Biochemist: The target is a halobacterial output domain-containing protein from Halobacteria, possibly just one domain of it: MNMATSELQSRSVRPESAAVRLERVPSVPADATVRHVDQFETETLDAIYRAVTEDRPVSAAETDLEPGEVLVFTDYYRVERV

The starting design is a 73-residue minibinder: SKEELIAEYESIQGRLGKVRKRIRKLEREEEELERAGASEYALRRVRRRIFVEKWLAGIYEEALEELLVEILN

Where do they meet?

Structural biologist: The target offers a hydrophobic surface including Val37, Leu45, Tyr49 and Phe73, alongside acidic Asp38, Glu43 and Asp46. The binder's second helix lies along it, while its first helix reaches target His36 and Asp38. All structures and outcomes here are computed predictions, not laboratory measurements. Each variant is built on, and compared with, the incumbent, the best design so far.

Biochemist: What does Phe51Asp do?

Structural biologist: It gives a large predicted loss. Phe51, on the binder's second helix, rests against target Tyr49; with aspartate, the binder has no reliable placement. A short, charged side chain is probably a poor partner for that ring.

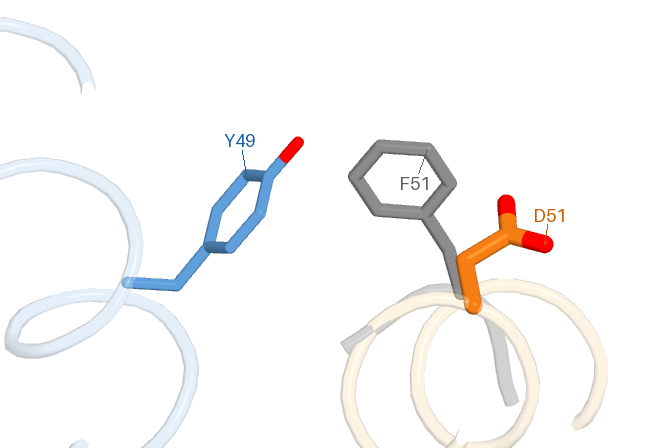
Phe51Asp beside target Tyr49, with the old side chain gray, the new one orange and the target blue. Here and below, any dashes link polar atoms that lie close in one sampled model; the text follows the consensus of the predictions, so the two can differ.

Biochemist: And Arg22Lys/Glu53Ser?

Structural biologist: A predicted gain, making this the incumbent. On the first helix, Arg22 lay against target Asp38, whereas lysine only brushes Asp38, Phe40 and Thr42. Position 53, on the second, stays marginal. Binder Arg15 now meets target Asp38 and binder Leu56 reaches target Leu45, although binder Arg49 loses its hydrogen bond to the target's Phe40 backbone. Neither substitution can take the credit alone.

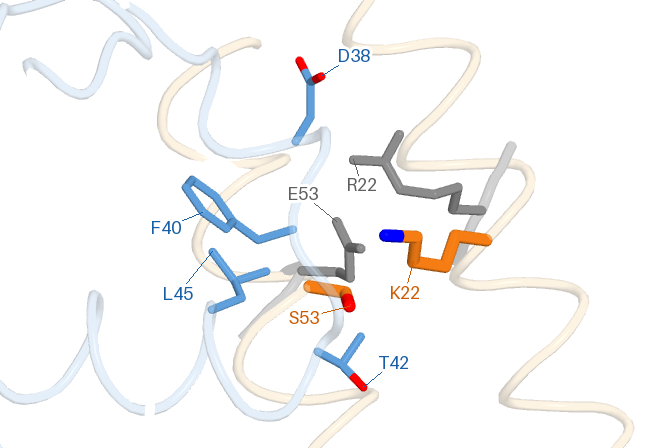
Arg22Lys/Glu53Ser with target Asp38, Phe40, Thr42 and Leu45.

Biochemist: How about Arg49Asn/Ile59His?

Structural biologist: That second-helix pair brings a predicted loss. Asparagine still touches target Thr42 but lacks arginine's hydrogen bond to it and salt bridge to target Glu43. Histidine, like isoleucine, contacts target Phe73, but is more polar. Either change could be responsible.

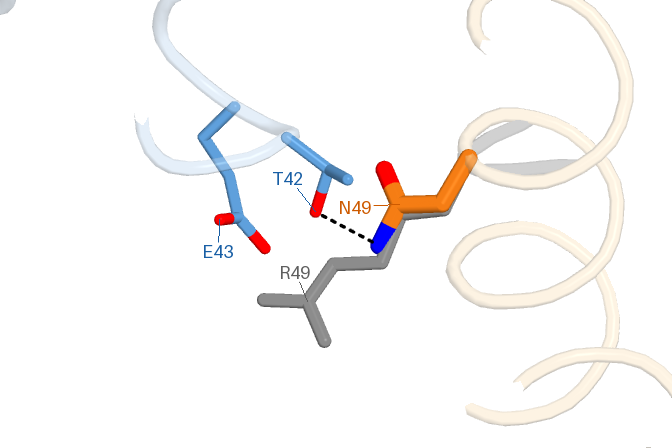
Arg49Asn with target Thr42 and Glu43.

Biochemist: What happens with Leu56Met?

Structural biologist: The predicted loss is large. Leu56, on the second helix, nestles among target Val37, Asp38, Leu45 and Phe73, and methionine leaves the binding mode uncertain. Both are hydrophobic, so leucine's branched shape probably matters.

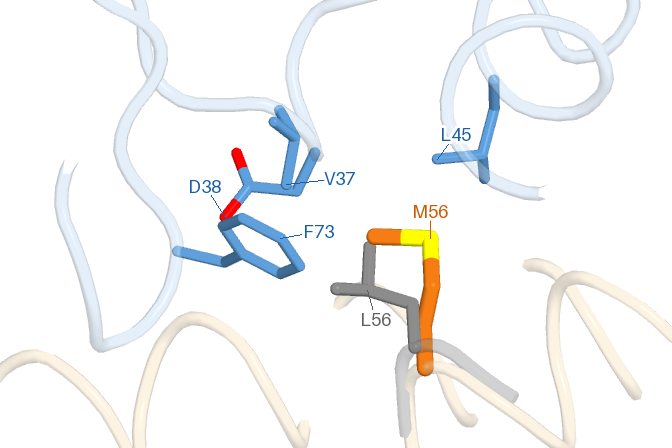
Leu56Met overlaid on the incumbent's pose, with target Val37, Asp38, Leu45 and Phe73.

Biochemist: And Arg15Lys/Arg48Leu?

Structural biologist: Another large predicted loss, with no dependable complex. Arg15, on the first helix, hydrogen-bonds to target His36 and forms a salt bridge with Asp38. Arg48, on the second, pairs with target Asp46, though near the target's like-charged Arg50. Leucine cannot form that pair, and lysine has fewer hydrogen-bond donors than arginine, so both may contribute.

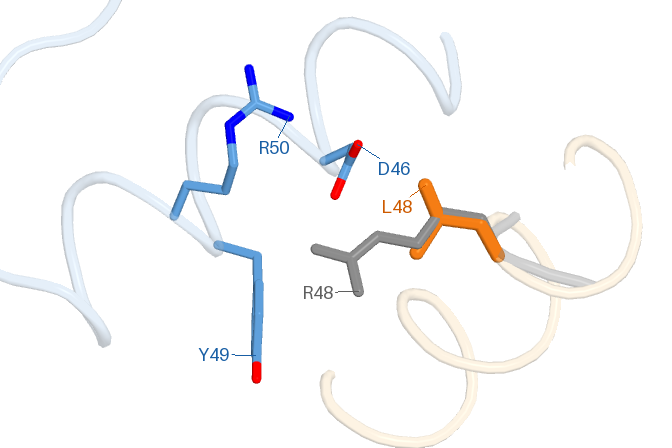
Arg48Leu overlaid on the incumbent's pose, with target Asp46, Tyr49 and Arg50.

Biochemist: What about Lys18Arg?

Structural biologist: It becomes the incumbent with a predicted gain. Lys18, on the first helix, had no consistent target contact; arginine forms a salt bridge with target Asp38, plausibly through its longer reach. Binder Lys22 also gains a hydrogen bond to that aspartate's backbone, while binder Tyr60 loses contact with target Phe73.

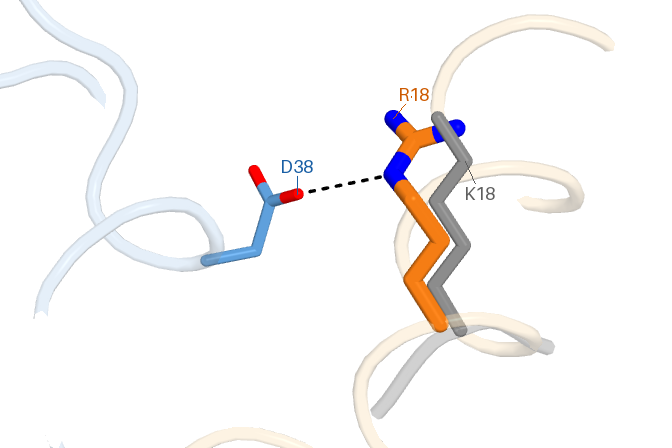
Lys18Arg with target Asp38.

Biochemist: How does Arg15Leu/Leu56Arg fare?

Structural biologist: It suffers a large predicted loss, and the binder cannot be placed with confidence. Leucine cannot reproduce Arg15's polar bonds to target His36 and Asp38, while arginine at 56 brings charge to a mostly hydrophobic patch. Either might suffice.

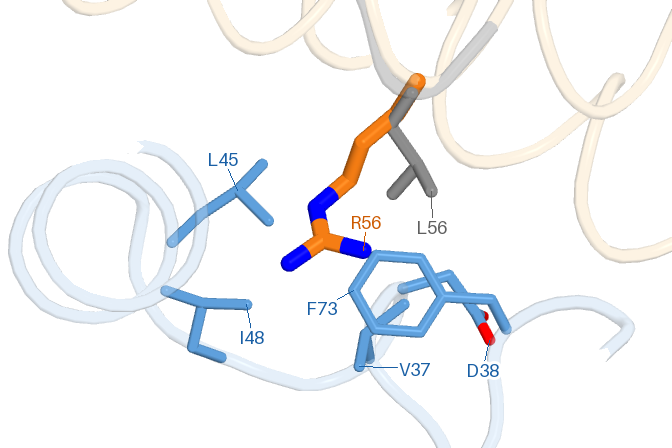
Leu56Arg overlaid on the incumbent's pose, with target Val37, Asp38, Leu45, Ile48 and Phe73.

Biochemist: And Tyr60Arg?

Structural biologist: Here too the predicted loss is large. Tyr60, on the second helix, leans on target Asp38. Arginine might seem a natural partner for that acid, yet no convincing arrangement emerges, suggesting that ring packing matters more here than charge.

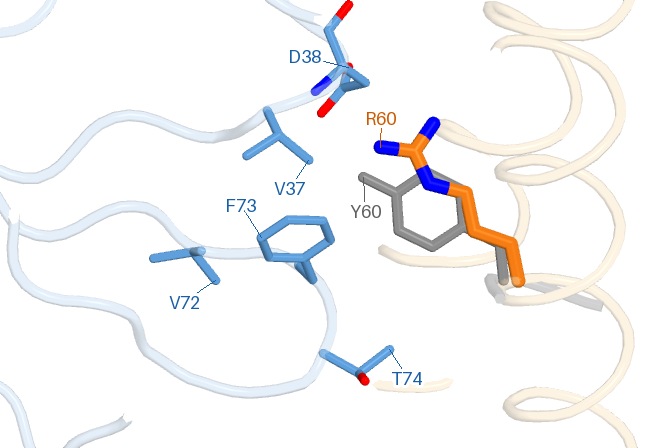
Tyr60Arg overlaid on the incumbent's pose, with target Asp38, Phe73 and Thr74.

Biochemist: What comes of Arg49Lys/Tyr60Phe?

Structural biologist: A predicted gain, and both are carried forward. Lys49 keeps the packing against target Thr42 and the salt bridge with Glu43, without the Thr42 hydrogen bond. Phe60 retains target Asp38 and adds Thr74. Binder Arg15 trades its hydrogen bond to target His36 for bonds to the backbone of target Val72 and Phe73. Removing tyrosine's hydroxyl may permit that rearrangement, but the substitutions are not tested separately.

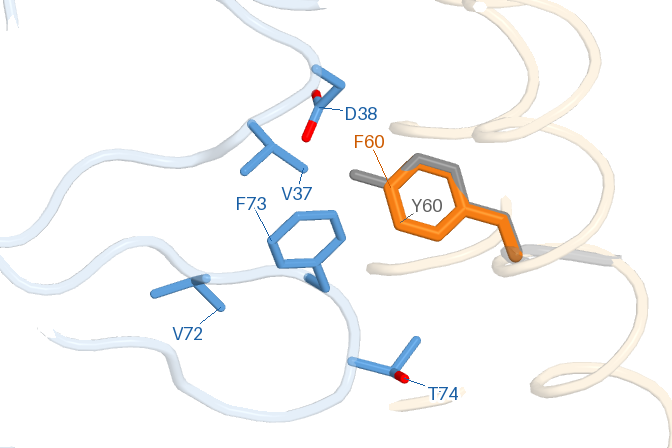
Tyr60Phe with target Val37, Asp38, Val72, Phe73 and Thr74.

Biochemist: And Phe51Trp/Leu56Trp?

Structural biologist: The result is a large predicted loss, with no settled interface. Phe51 lay against target Tyr49, and Leu56 among target Val37, Leu45 and Phe73. Tryptophan may be too bulky at 56; its effect at 51 cannot be separated out.

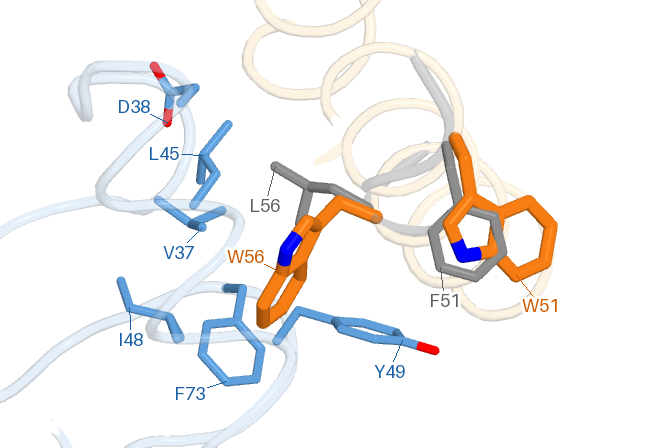
Phe51Trp/Leu56Trp with target Val37, Leu45, Tyr49 and Phe73.

Biochemist: What about Phe51Glu/Trp55Ile?

Structural biologist: This also produces a large predicted loss. Both original rings contact target Tyr49, and Trp55, a helical turn beyond Phe51, also covers the target's Val52, Thr53 and Phe73. Removing so much aromatic surface may explain why the variant has no reliable position.

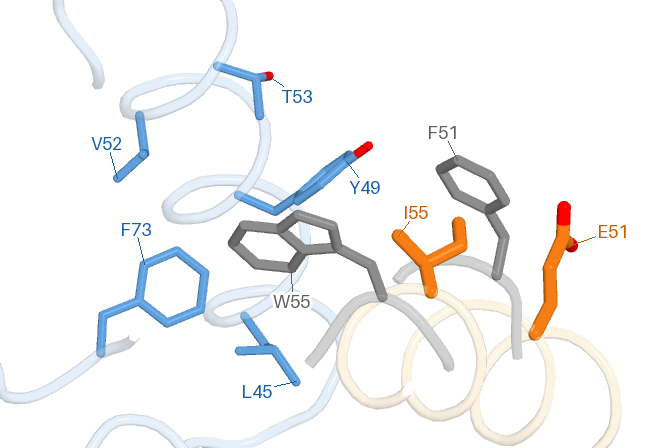
Phe51Glu/Trp55Ile with target Leu45, Tyr49, Val52, Thr53 and Phe73.

Biochemist: How does Phe60Gln compare?

Structural biologist: It shows a large predicted loss. Phenylalanine touched target Asp38 and Thr74, whereas glutamine makes no lasting contact. Binder Arg15 also loses its salt bridge to target Asp38 and its bond to the Val72 backbone, so the ring may help position that arginine.

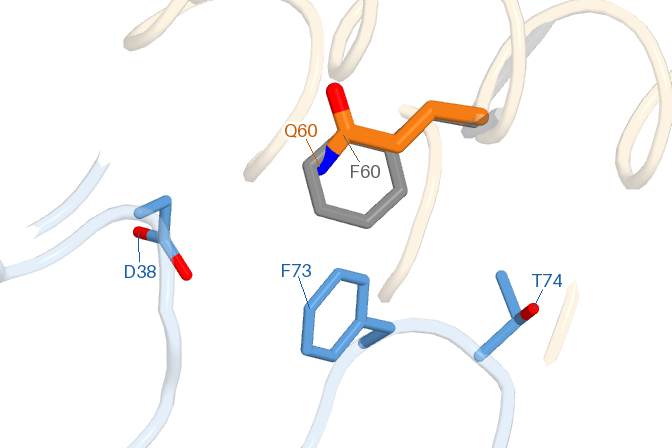
Phe60Gln with target Asp38, Phe73 and Thr74.

Biochemist: And Leu56Val?

Structural biologist: A large predicted loss follows. Valine keeps target Val37 and Leu45 but seems too short for Asp38 and Phe73. The first helix suffers too: binder Arg15 and Lys22 lose hydrogen bonds to the backbone of target Phe73 and Phe40, respectively, and binder Val19 parts from target Asp38.

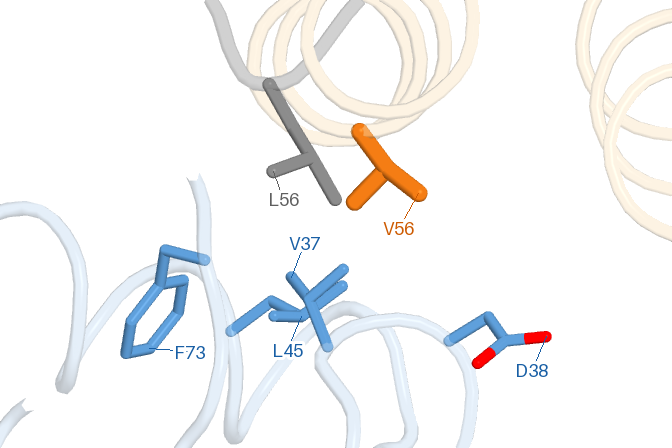
Leu56Val with target Val37, Asp38, Leu45 and Phe73.

Biochemist: What does Arg15Tyr/Ala63Val do?

Structural biologist: It causes a large predicted loss, leaving the complex ill-defined. Tyrosine cannot replace Arg15's salt bridge to target Asp38. On the second helix, Ala63 sits against target Thr74, which valine might crowd, though this pair cannot establish that.

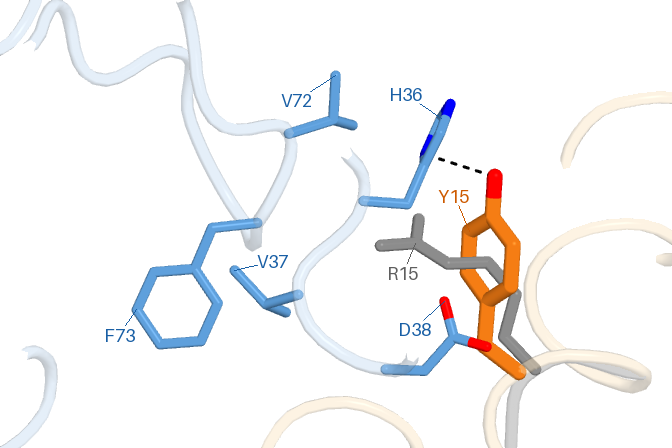
Arg15Tyr with target His36, Val37, Asp38, Val72 and Phe73.

Biochemist: And Arg15Lys/Arg48Met?

Structural biologist: Again a large predicted loss, without a trustworthy placement. Methionine forfeits the salt bridge to target Asp46. Lysine retains the charge at 15 but probably cannot span target Asp38 and the Val72 and Phe73 backbone as arginine's broad guanidinium group does. Their shares remain unresolved.

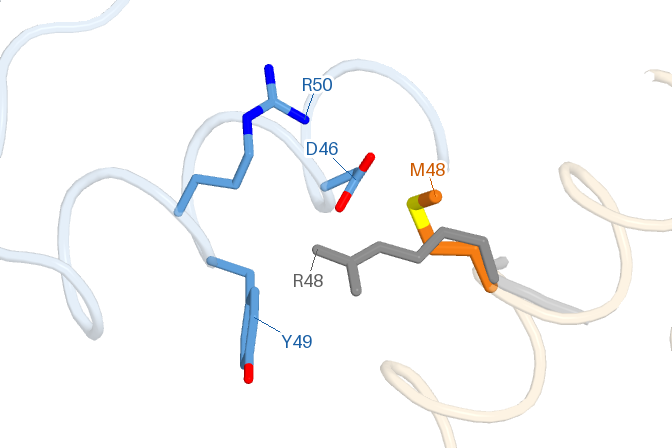
Arg48Met overlaid on the incumbent's pose, with target Asp46, Tyr49 and Arg50.

Biochemist: How about Ser53Glu?

Structural biologist: That yields a predicted gain and a new incumbent. Serine only grazed target Thr42 and Leu45; the longer glutamate packs against Thr42 and hydrogen-bonds to it. This apparently outweighs lost packing between binder Arg48 and target Asp46, and between binder Val52 and target Tyr49. Since it restores the starting residue, the earlier paired gain may have come from Arg22Lys, though the surrounding sequence has changed.

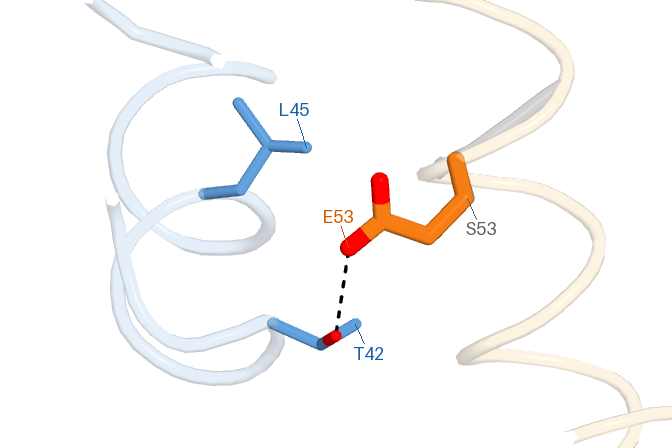
Ser53Glu with target Thr42 and Leu45.

Biochemist: And Arg15Asn?

Structural biologist: The predicted loss is large, and no clear binding mode remains. Short, neutral asparagine presumably cannot link target Asp38 to the backbone of Val72 and Phe73. This single substitution shows that Arg15 matters in its own right.

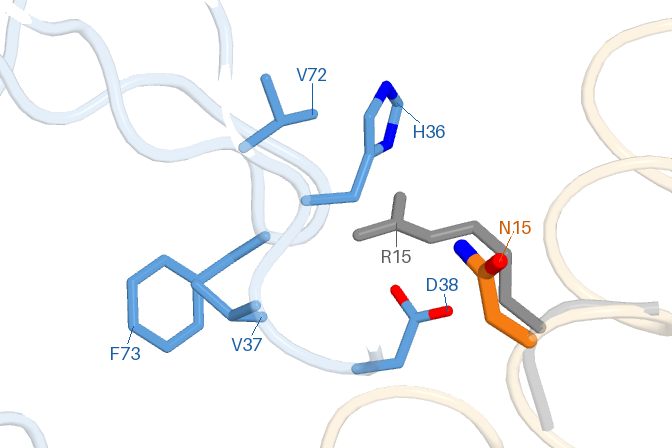
Arg15Asn overlaid on the incumbent's pose, with target His36, Asp38, Val72 and Phe73.

Biochemist: Which design comes out best?

Structural biologist: The one carrying Lys18Arg/Arg22Lys/Arg49Lys/Tyr60Phe, a large predicted gain over the start, with a confidently modelled interface: SKEELIAEYESIQGRLGRVRKKIRKLEREEEELERAGASEYALRRVRRKIFVEKWLAGIFEEALEELLVEILN

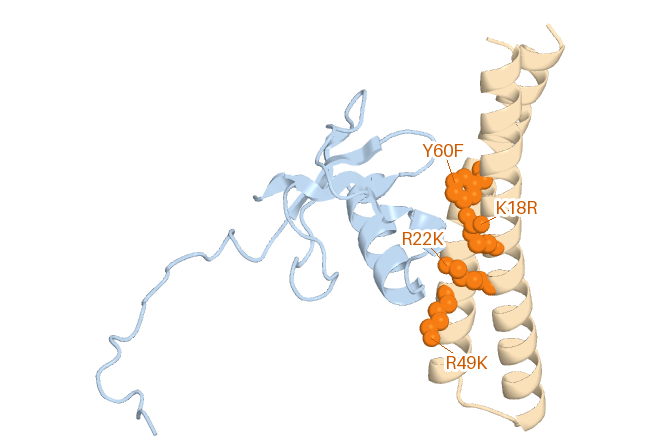
The whole final complex, target pale blue and binder pale orange, with side chains differing from the start as orange spheres.

Biochemist: So what does this target want from a binder?

Structural biologist: The predictions favor a closely fitted hydrophobic face on the second helix: leucine at 56 against target Val37, Leu45 and Phe73, phenylalanine at 51 against Tyr49, and phenylalanine at 60 beside Asp38 and Thr74. Binder Trp55 extends that face, although it is never varied alone.

Around it, they favor basic residues facing the target's acids. Binder Arg15 and Arg18 pair with target Asp38, while binder Arg15 and Lys22 hydrogen-bond to the target's backbone. Binder Arg48 and Lys49 meet target Asp46 and Glu43, with support only from paired substitutions, and glutamate at 53 suits target Thr42.

They disfavor aspartate at 51, flexible polar side chains at 60, and every replacement tried for Arg15 or Leu56, even methionine or valine for that leucine.